# Refining a minibinder against triosephosphate isomerase

The target is triosephosphate isomerase, a glycolytic enzyme, from Candidatus Kuenenbacteria.

Target sequence: MNHKKRLIVANWKMKLSNRESINLAEEIVDRFAGMYLNERNIEMIICPSHISLAEVGKIVDRSPIKLGVQNIFYHNTGSYTGQISPAVAHELGAEYAIIGHSEFRKYGKDTNEDVHQKIKAALDNELVPIVCVGETFDEYHDKKTEVIIIDQVTKALEDIKLKENQRIVIAYEPVWVIGSGQAIRHNIVEYIIQIIIHTTIDLDQSFADKFQVIYGGSVDEKNINDFIIGNILTGVIVGNNSLKVDSFMKIVQNIKL

The starting binder has 63 residues in three helices: SKEAEEYVERIKSLLLRLSEDREKAERFFAFLKKFFERNPGEEKNKVFERIKEFYEEVLKKLN

Structure prediction before any mutation:
Amino acid sequence: MNHKKRLIVANWKMKLSNRESINLAEEIVDRFAGMYLNERNIEMIICPSHISLAEVGKIVDRSPIKLGVQNIFYHNTGSYTGQISPAVAHELGAEYAIIGHSEFRKYGKDTNEDVHQKIKAALDNELVPIVCVGETFDEYHDKKTEVIIIDQVTKALEDIKLKENQRIVIAYEPVWVIGSGQAIRHNIVEYIIQIIIHTTIDLDQSFADKFQVIYGGSVDEKNINDFIIGNILTGVIVGNNSLKVDSFMKIVQNIKL
Amino acid sequence: SKEAEEYVERIKSLLLRLSEDREKAERFFAFLKKFFERNPGEEKNKVFERIKEFYEEVLKKLN
């Protein structure tokens, strides 16, 4: 029996105004009881943009829904104008932190070393890191997927030992699939997930029962069960389809758990 | 164990599906071999030998 909860992560990115974020959070909370997520061993995490984090956090706190922060810095305090403190994110009610998302690698120029430091900071502040890994289109086209994924996982997690109450989430986010609407081949996804799993276990014994892998590609009501009901992938990050309550509810309602 | 049996059957199935692209199957097997070399143990050694025997059988049929 797998004791880990299945995860639905709504990554709102920078796509909603503050008012839209508040309204969407309220709509999701109002519909939560009808989802039966606790009975189905499913945990929902809402990740608003940083400026909306505090207000959305107060709204979801009325429910079992968890709050996530879309990024953190690797220091709790100091002269780091513009950065997001992991300690303050936790104070505002965040329990998860998205780290190494492709958009931060692209626009924020996060290196694997930056990702590593952020993971340590998340763990030090009672945040569960959602560690994003994934090859770019050029890396996929050049047939470098395996090497890139192994390097990303290794650099992210090397020398980390998880304490008894610590956990990590690894999100496979093939950048070339995001937003495409195309179904990814099942054996291609499974192959890469097996590489992620084995690479993680090989790094340290403390990971063995303290991590899970989720899918961060295109997710809709038609494909959700490919990524959440099995034993290899146990959840998703939902982007565009999490931005309106009706499309998000269709995904949740179609889960065969 | 039941968990080891499920793991072995899952890996066998994946290797068979990957065999349509021989190079990818070879890379995955090489990856697994290194993993089990770094993570030895009586049960793990038996698990890997079962995977290796299956993979060698798959390669024999491709020739």

The site is mostly helical, centered on the target's stretch from N187 to Q205, with K143, E146, I150, R185 and I232 nearby. The binder meets it with helices 1 and 2. All structures and binding outcomes here come from computation, not measurement.

Each design mutates the running best, initially the starting binder. Mutations always refer to binder residues.

## Design 1: V8T/F28L/L59D

The V8T/F28L/L59D variant should bind less tightly than the running best. No reliable binding pose emerges. In helix 2, F28 lay against the target's Y191 and Q194, while V8 and L59 had no stable target contact. Losing the ring could weaken the interface, or the polar replacements could unsettle the fold. The mutations are dropped.

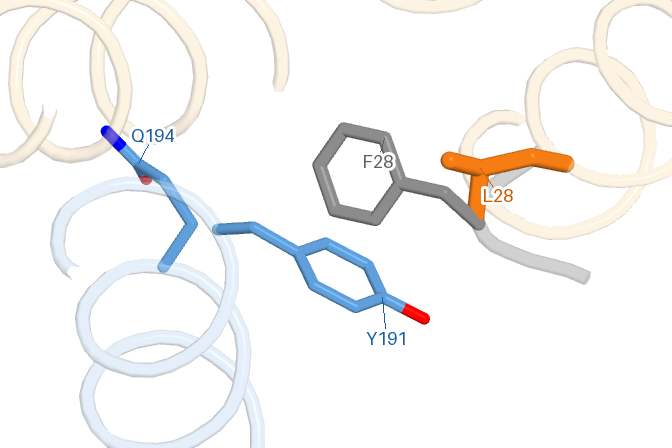
F28L, overlaid on the earlier pose near target Y191 and Q194, with the old side chain gray, the new one orange and target residues blue. Only one of the repeated predictions is pictured each time, with dashes for its possible hydrogen bonds; the discussion ignores those that don't recur across predictions.

## Design 2: R10S

Next to the running best, the R10S variant is predicted to bind better. In helix 1, arginine rested on the target's I232, whereas serine only grazes Q194. However, binder I11 now meets target Q194, and binder R17 gains a hydrogen bond to target N187. Shedding a long side chain may let the helix settle more favorably. R10S is kept.

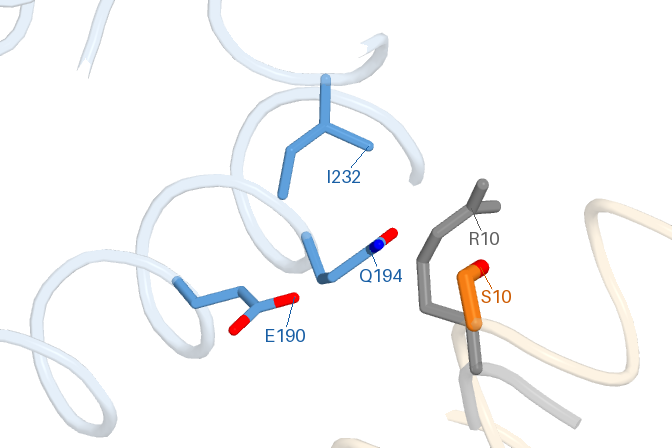
R10S with target E190, Q194 and I232.

## Design 3: E3A/K24Y

Summary for E3A/K24Y: a large predicted improvement. Position 3 has no lasting target contact either way. In helix 2, K24 touched the target's Y191, and tyrosine covers I188 as well, plausibly because a broad ring suits this hydrophobic patch. Binder L18 gains target N187 and binder E23 forms a salt bridge with target K143, while binder I11 and F35 lose their contacts with Q194 and I201, respectively. K24Y is the likelier cause, though it is not isolated. Both mutations are kept.

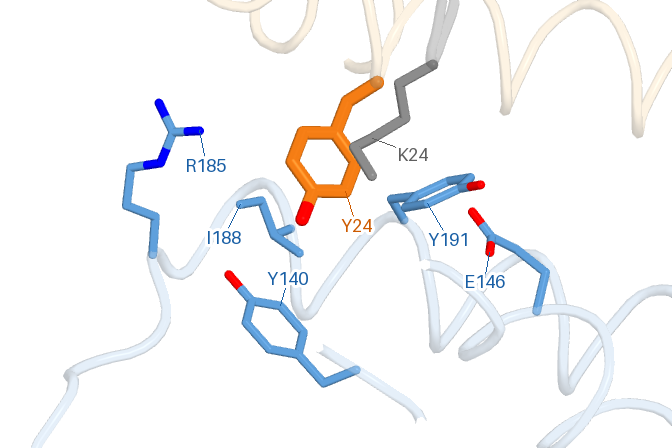
K24Y with target Y140, E146, R185, I188 and Y191.

## Design 4: A25F/N39H

Predicted binding by the A25F/N39H variant resembles that of the running best. Position 25 in helix 2 stays off the target. In the following loop, histidine preserves asparagine's hydrogen bond to the target's D202 and also leans against it, to no evident benefit. Neither mutation is adopted here.

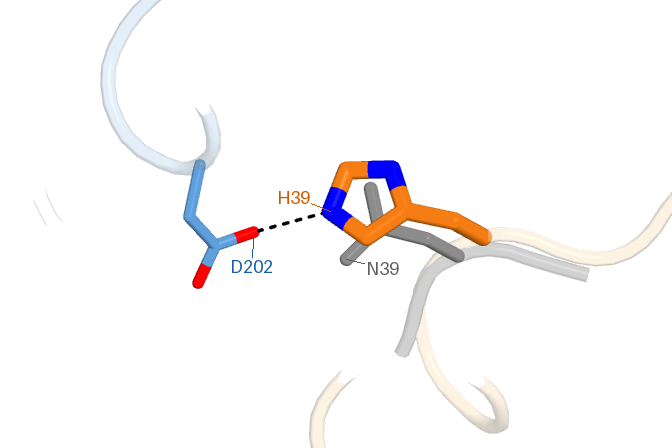
N39H beside target D202.

## Design 5: S10E/F31V

The S10E/F31V variant should bind more weakly than the running best. Glutamate, like serine, merely brushes the target's Q194 and I232. F31 in helix 2 spanned target I150, I195 and H198, but valine retains only I195 and picks up E146. Binder F35 shifts from target D202 to T199. Valine probably underfills a hydrophobic recess, although S10E may contribute. Both are dropped.

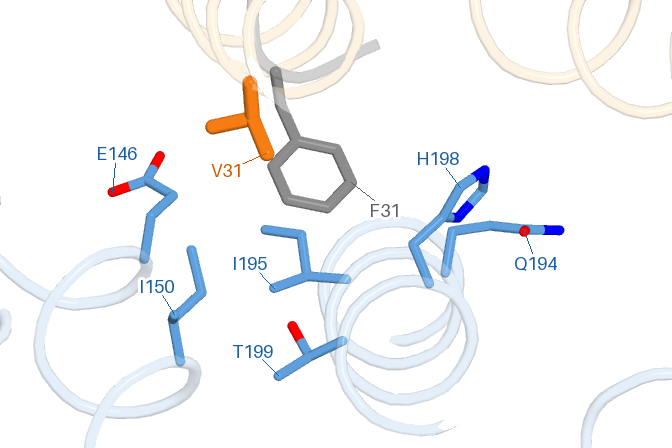
F31V with target E146, I150, Q194, I195, H198 and T199.

## Design 6: L59E

Next to the running best, the L59E variant is expected to bind about equally well. Neither side chain engages the target from helix 3, which may be why the added charge is tolerated. The running best stands.

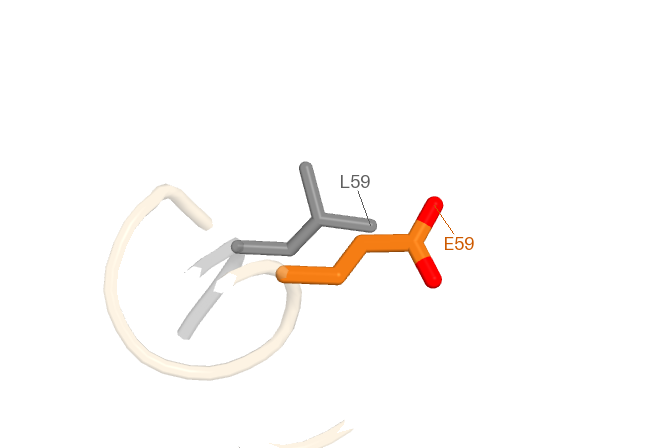
L59E, with no target residue close enough to be drawn.

## Design 7: Y7L/I11Q/R27L

Summary for Y7L/I11Q/R27L: a large predicted setback. The complex can no longer be modelled with confidence. Y7 in helix 1 lay against the target's H198 and hydrogen-bonded to it, a bond leucine's side chain cannot make. Binder I11 skimmed Q194 and H198, and binder R27 paired with target E146. The blame cannot be divided, and all three mutations are discarded.

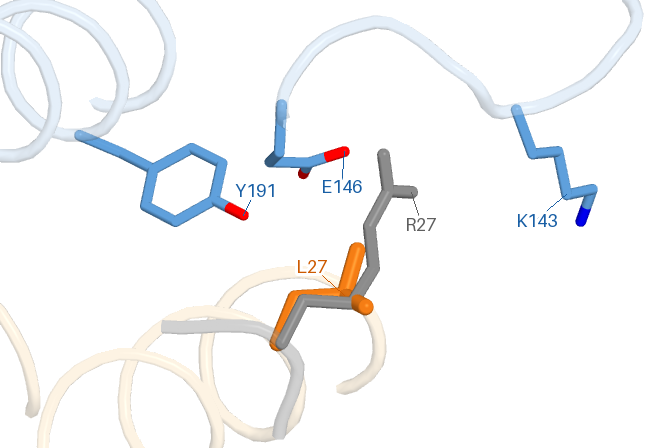
R27L with target K143, E146 and Y191.

## Design 8: L18P

Predicted binding by the L18P variant falls far below that of the running best. Leucine nestled against the target's N187 and Y191, while proline only grazes N187. The binder's R17 and E23 lose their salt bridges and its Y24 leaves target I188, and new contacts from S10, I11 and F35 do not compensate. Proline lacks a backbone amide hydrogen, so it probably distorts helix 1 besides removing leucine's bulk. L18 stays.

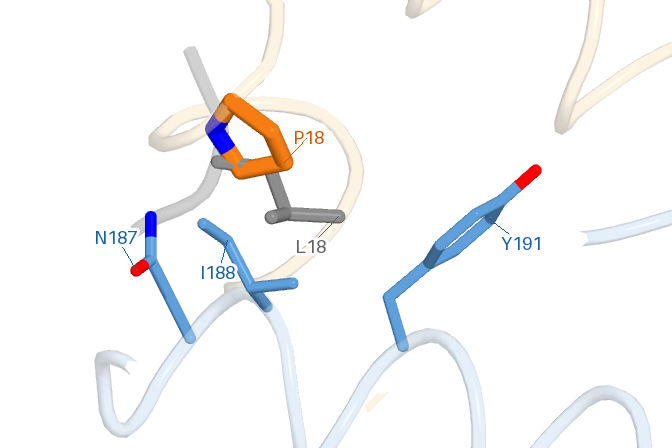
L18P with target N187, I188 and Y191.

## Design 9: L14I/Y24R/F31R

The L14I/Y24R/F31R variant should bind far less tightly than the running best. Its placement on the target is uncertain. L14 in helix 1 sat against target E190, Y191 and Q194, and the rings of binder Y24 and F31 covered largely hydrophobic patches. Burying arginines there is probably costly, and isoleucine's branching may also fit poorly. None is kept.

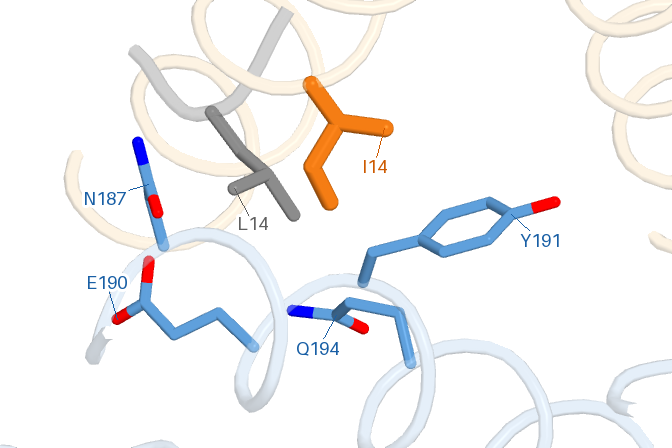
L14I with target N187, E190, Y191 and Q194.

## Design 10: N39H/L59E

Next to the running best, the N39H/L59E variant is modelled as binding about equally well. H39 again maintains the hydrogen bond to the target's D202 and rests against it, while E59 stays away from the interface. Neither is adopted.

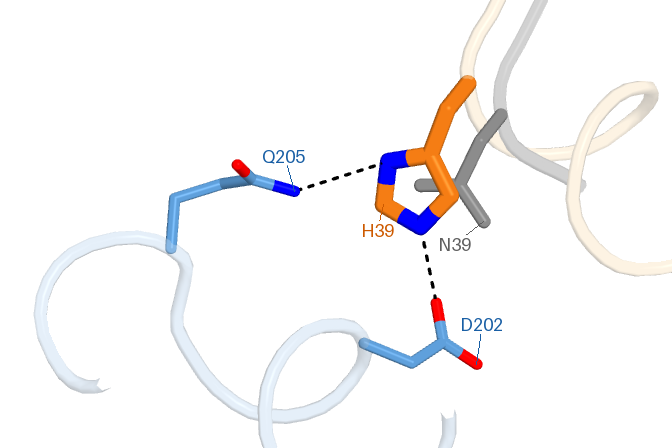
N39H with target D202 and Q205.

## Design 11: N39H/N45D

Summary for N39H/N45D: a neutral change in the prediction. H39 engages the target's D202 as before, and position 45 in helix 3 makes no stable target contact with either side chain. The running best is unchanged.

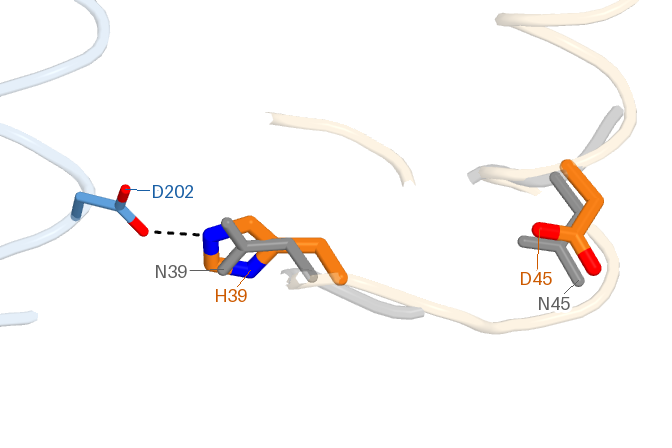
N39H and N45D, with target D202.

## Design 12: R17N/L18K/D21N

Predicted binding by the R17N/L18K/D21N variant trails the running best by a wide margin. No dependable pose is found. Binder R17 had a hydrogen bond to target N187 and a salt bridge with E190, L18 lay on N187 and Y191, and the loop residue D21 lightly touched R185. Removing complementary charges while charging a hydrophobic position may undo this end of the interface. All are discarded.

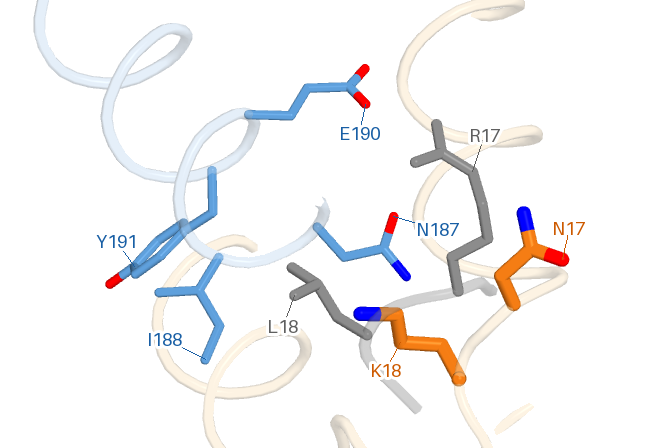
L18K and R17N, overlaid on the earlier pose near target N187, I188, E190 and Y191.

## Design 13: A25F/R27A/N39H

The A25F/R27A/N39H variant should bind more tightly than the running best. F25 remains off the target, and H39 now hydrogen-bonds to target Q205 as well as D202. Alanine at position 27 in helix 2 gives up the salt bridge with target E146 and just brushes Y191.

Because A25F/N39H was neutral in design 4, R27A makes the difference in this background. The contacts do not fully explain why, but an exposed salt bridge can be worth little, and alanine favors a helix and may relieve crowding. All three mutations are kept.

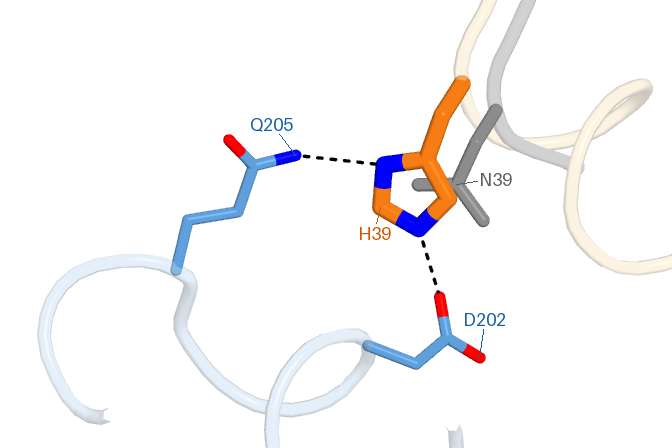
N39H beside target D202 and Q205.

## Design 14: L18M/E23L

Next to the running best, the L18M/E23L variant is predicted to bind far worse. Methionine holds the target's Y191 but loses N187, and leucine at position 23 in helix 2 forfeits the salt bridge with target K143. Either loss could matter, and both mutations are dropped.

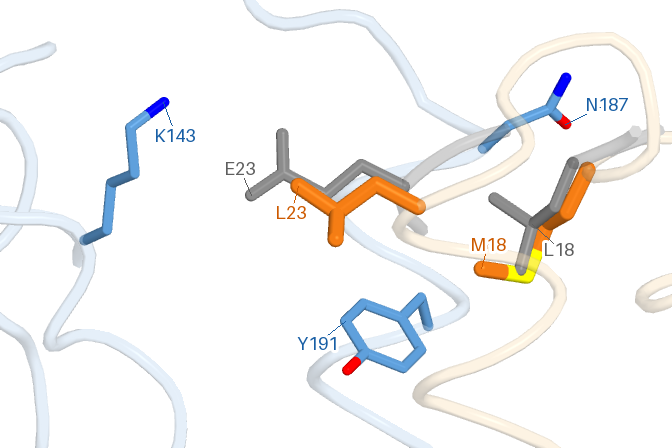
L18M and E23L with target K143, N187 and Y191.

## Design 15: F28Y

Summary for F28Y: a predicted setback. The ring still lies against the target's Y191 and Q194, but binder L14 loses its contact with Q194. The added hydroxyl may crowd a snug space or be buried without a partner. F28 stays.

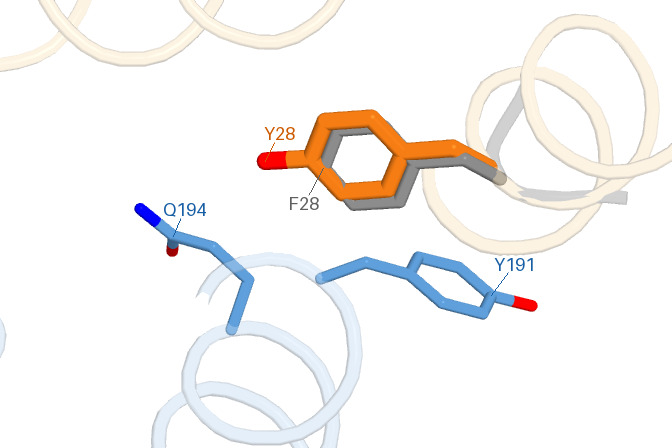
F28Y with target Y191 and Q194.

## Design 16: Y24Q

Predicted binding by the Y24Q variant is far weaker than that of the running best. Glutamine loses the target's I188 and scarcely reaches Y191. Binder L18 leaves target N187, and binder D21 loses a salt bridge with target R185. New contacts from the binder's F35 and R38 do not make up for this. Together with the lysine and arginine variants, this suggests that position 24 needs a ring more than a flexible polar chain. Y24 stays.

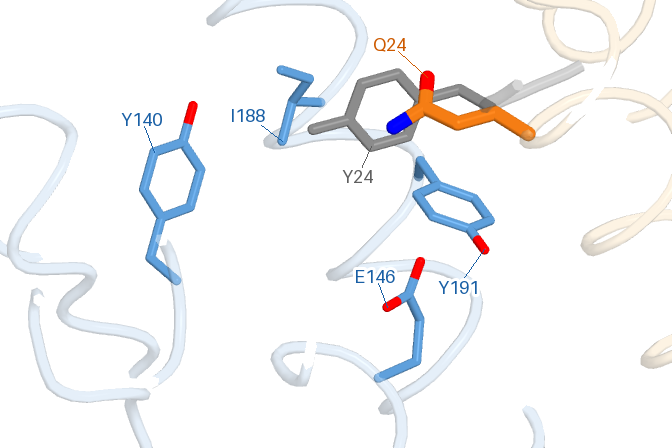
Y24Q with target Y140, E146, I188 and Y191.

## The overall best

Design 13 is the best, carrying E3A/R10S/K24Y/A25F/R27A/N39H. Its interface is modelled with confidence, and it is predicted to bind far better than the starting binder.

Final sequence: SKAAEEYVESIKSLLLRLSEDREYFEAFFAFLKKFFERHPGEEKNKVFERIKEFYEEVLKKLN

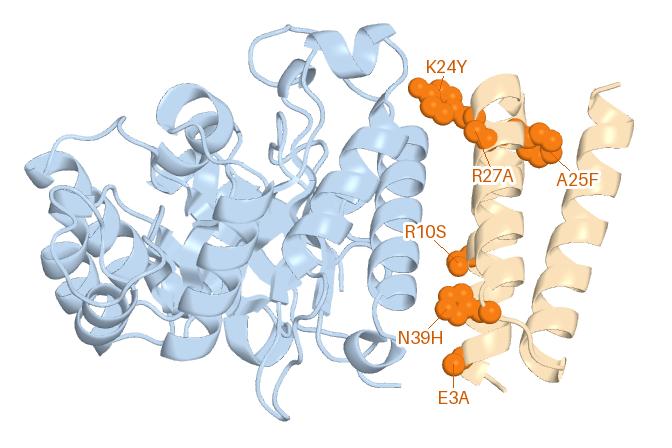
The final complex, with the target pale blue, the binder pale orange and side chains that differ from the start as orange spheres.

## What this target wants from a binder

The predictions favor a hydrophobic, aromatic-rich face along the target's helix. Binder L14, L18, Y24 and F28 surround target Y191, with Y24 also covering I188. Binder F31 spans target I150, I195 and H198, and binder Y7, L32 and F35 gather around H198. Single mutations support leucine over proline at 18, tyrosine over glutamine at 24 and phenylalanine over tyrosine at 28. Evidence for the rest comes from combined mutations or contacts alone.

At the rim, the favored design matches charges: binder R17, D21, E23 and R38 pair with target E190, R185, K143 and D202, respectively. Small residues fare better than arginine at binder positions 10 and 27, even at the cost of a contact. Position 39 accepts asparagine or histidine as a hydrogen-bond partner for target D202, and the helix 3 mutations N45D and L59E make little difference.

The predictions argue against proline at the end of helix 1, against shrinking or charging the central aromatic side chains, and against adding polar groups to the hydrophobic face.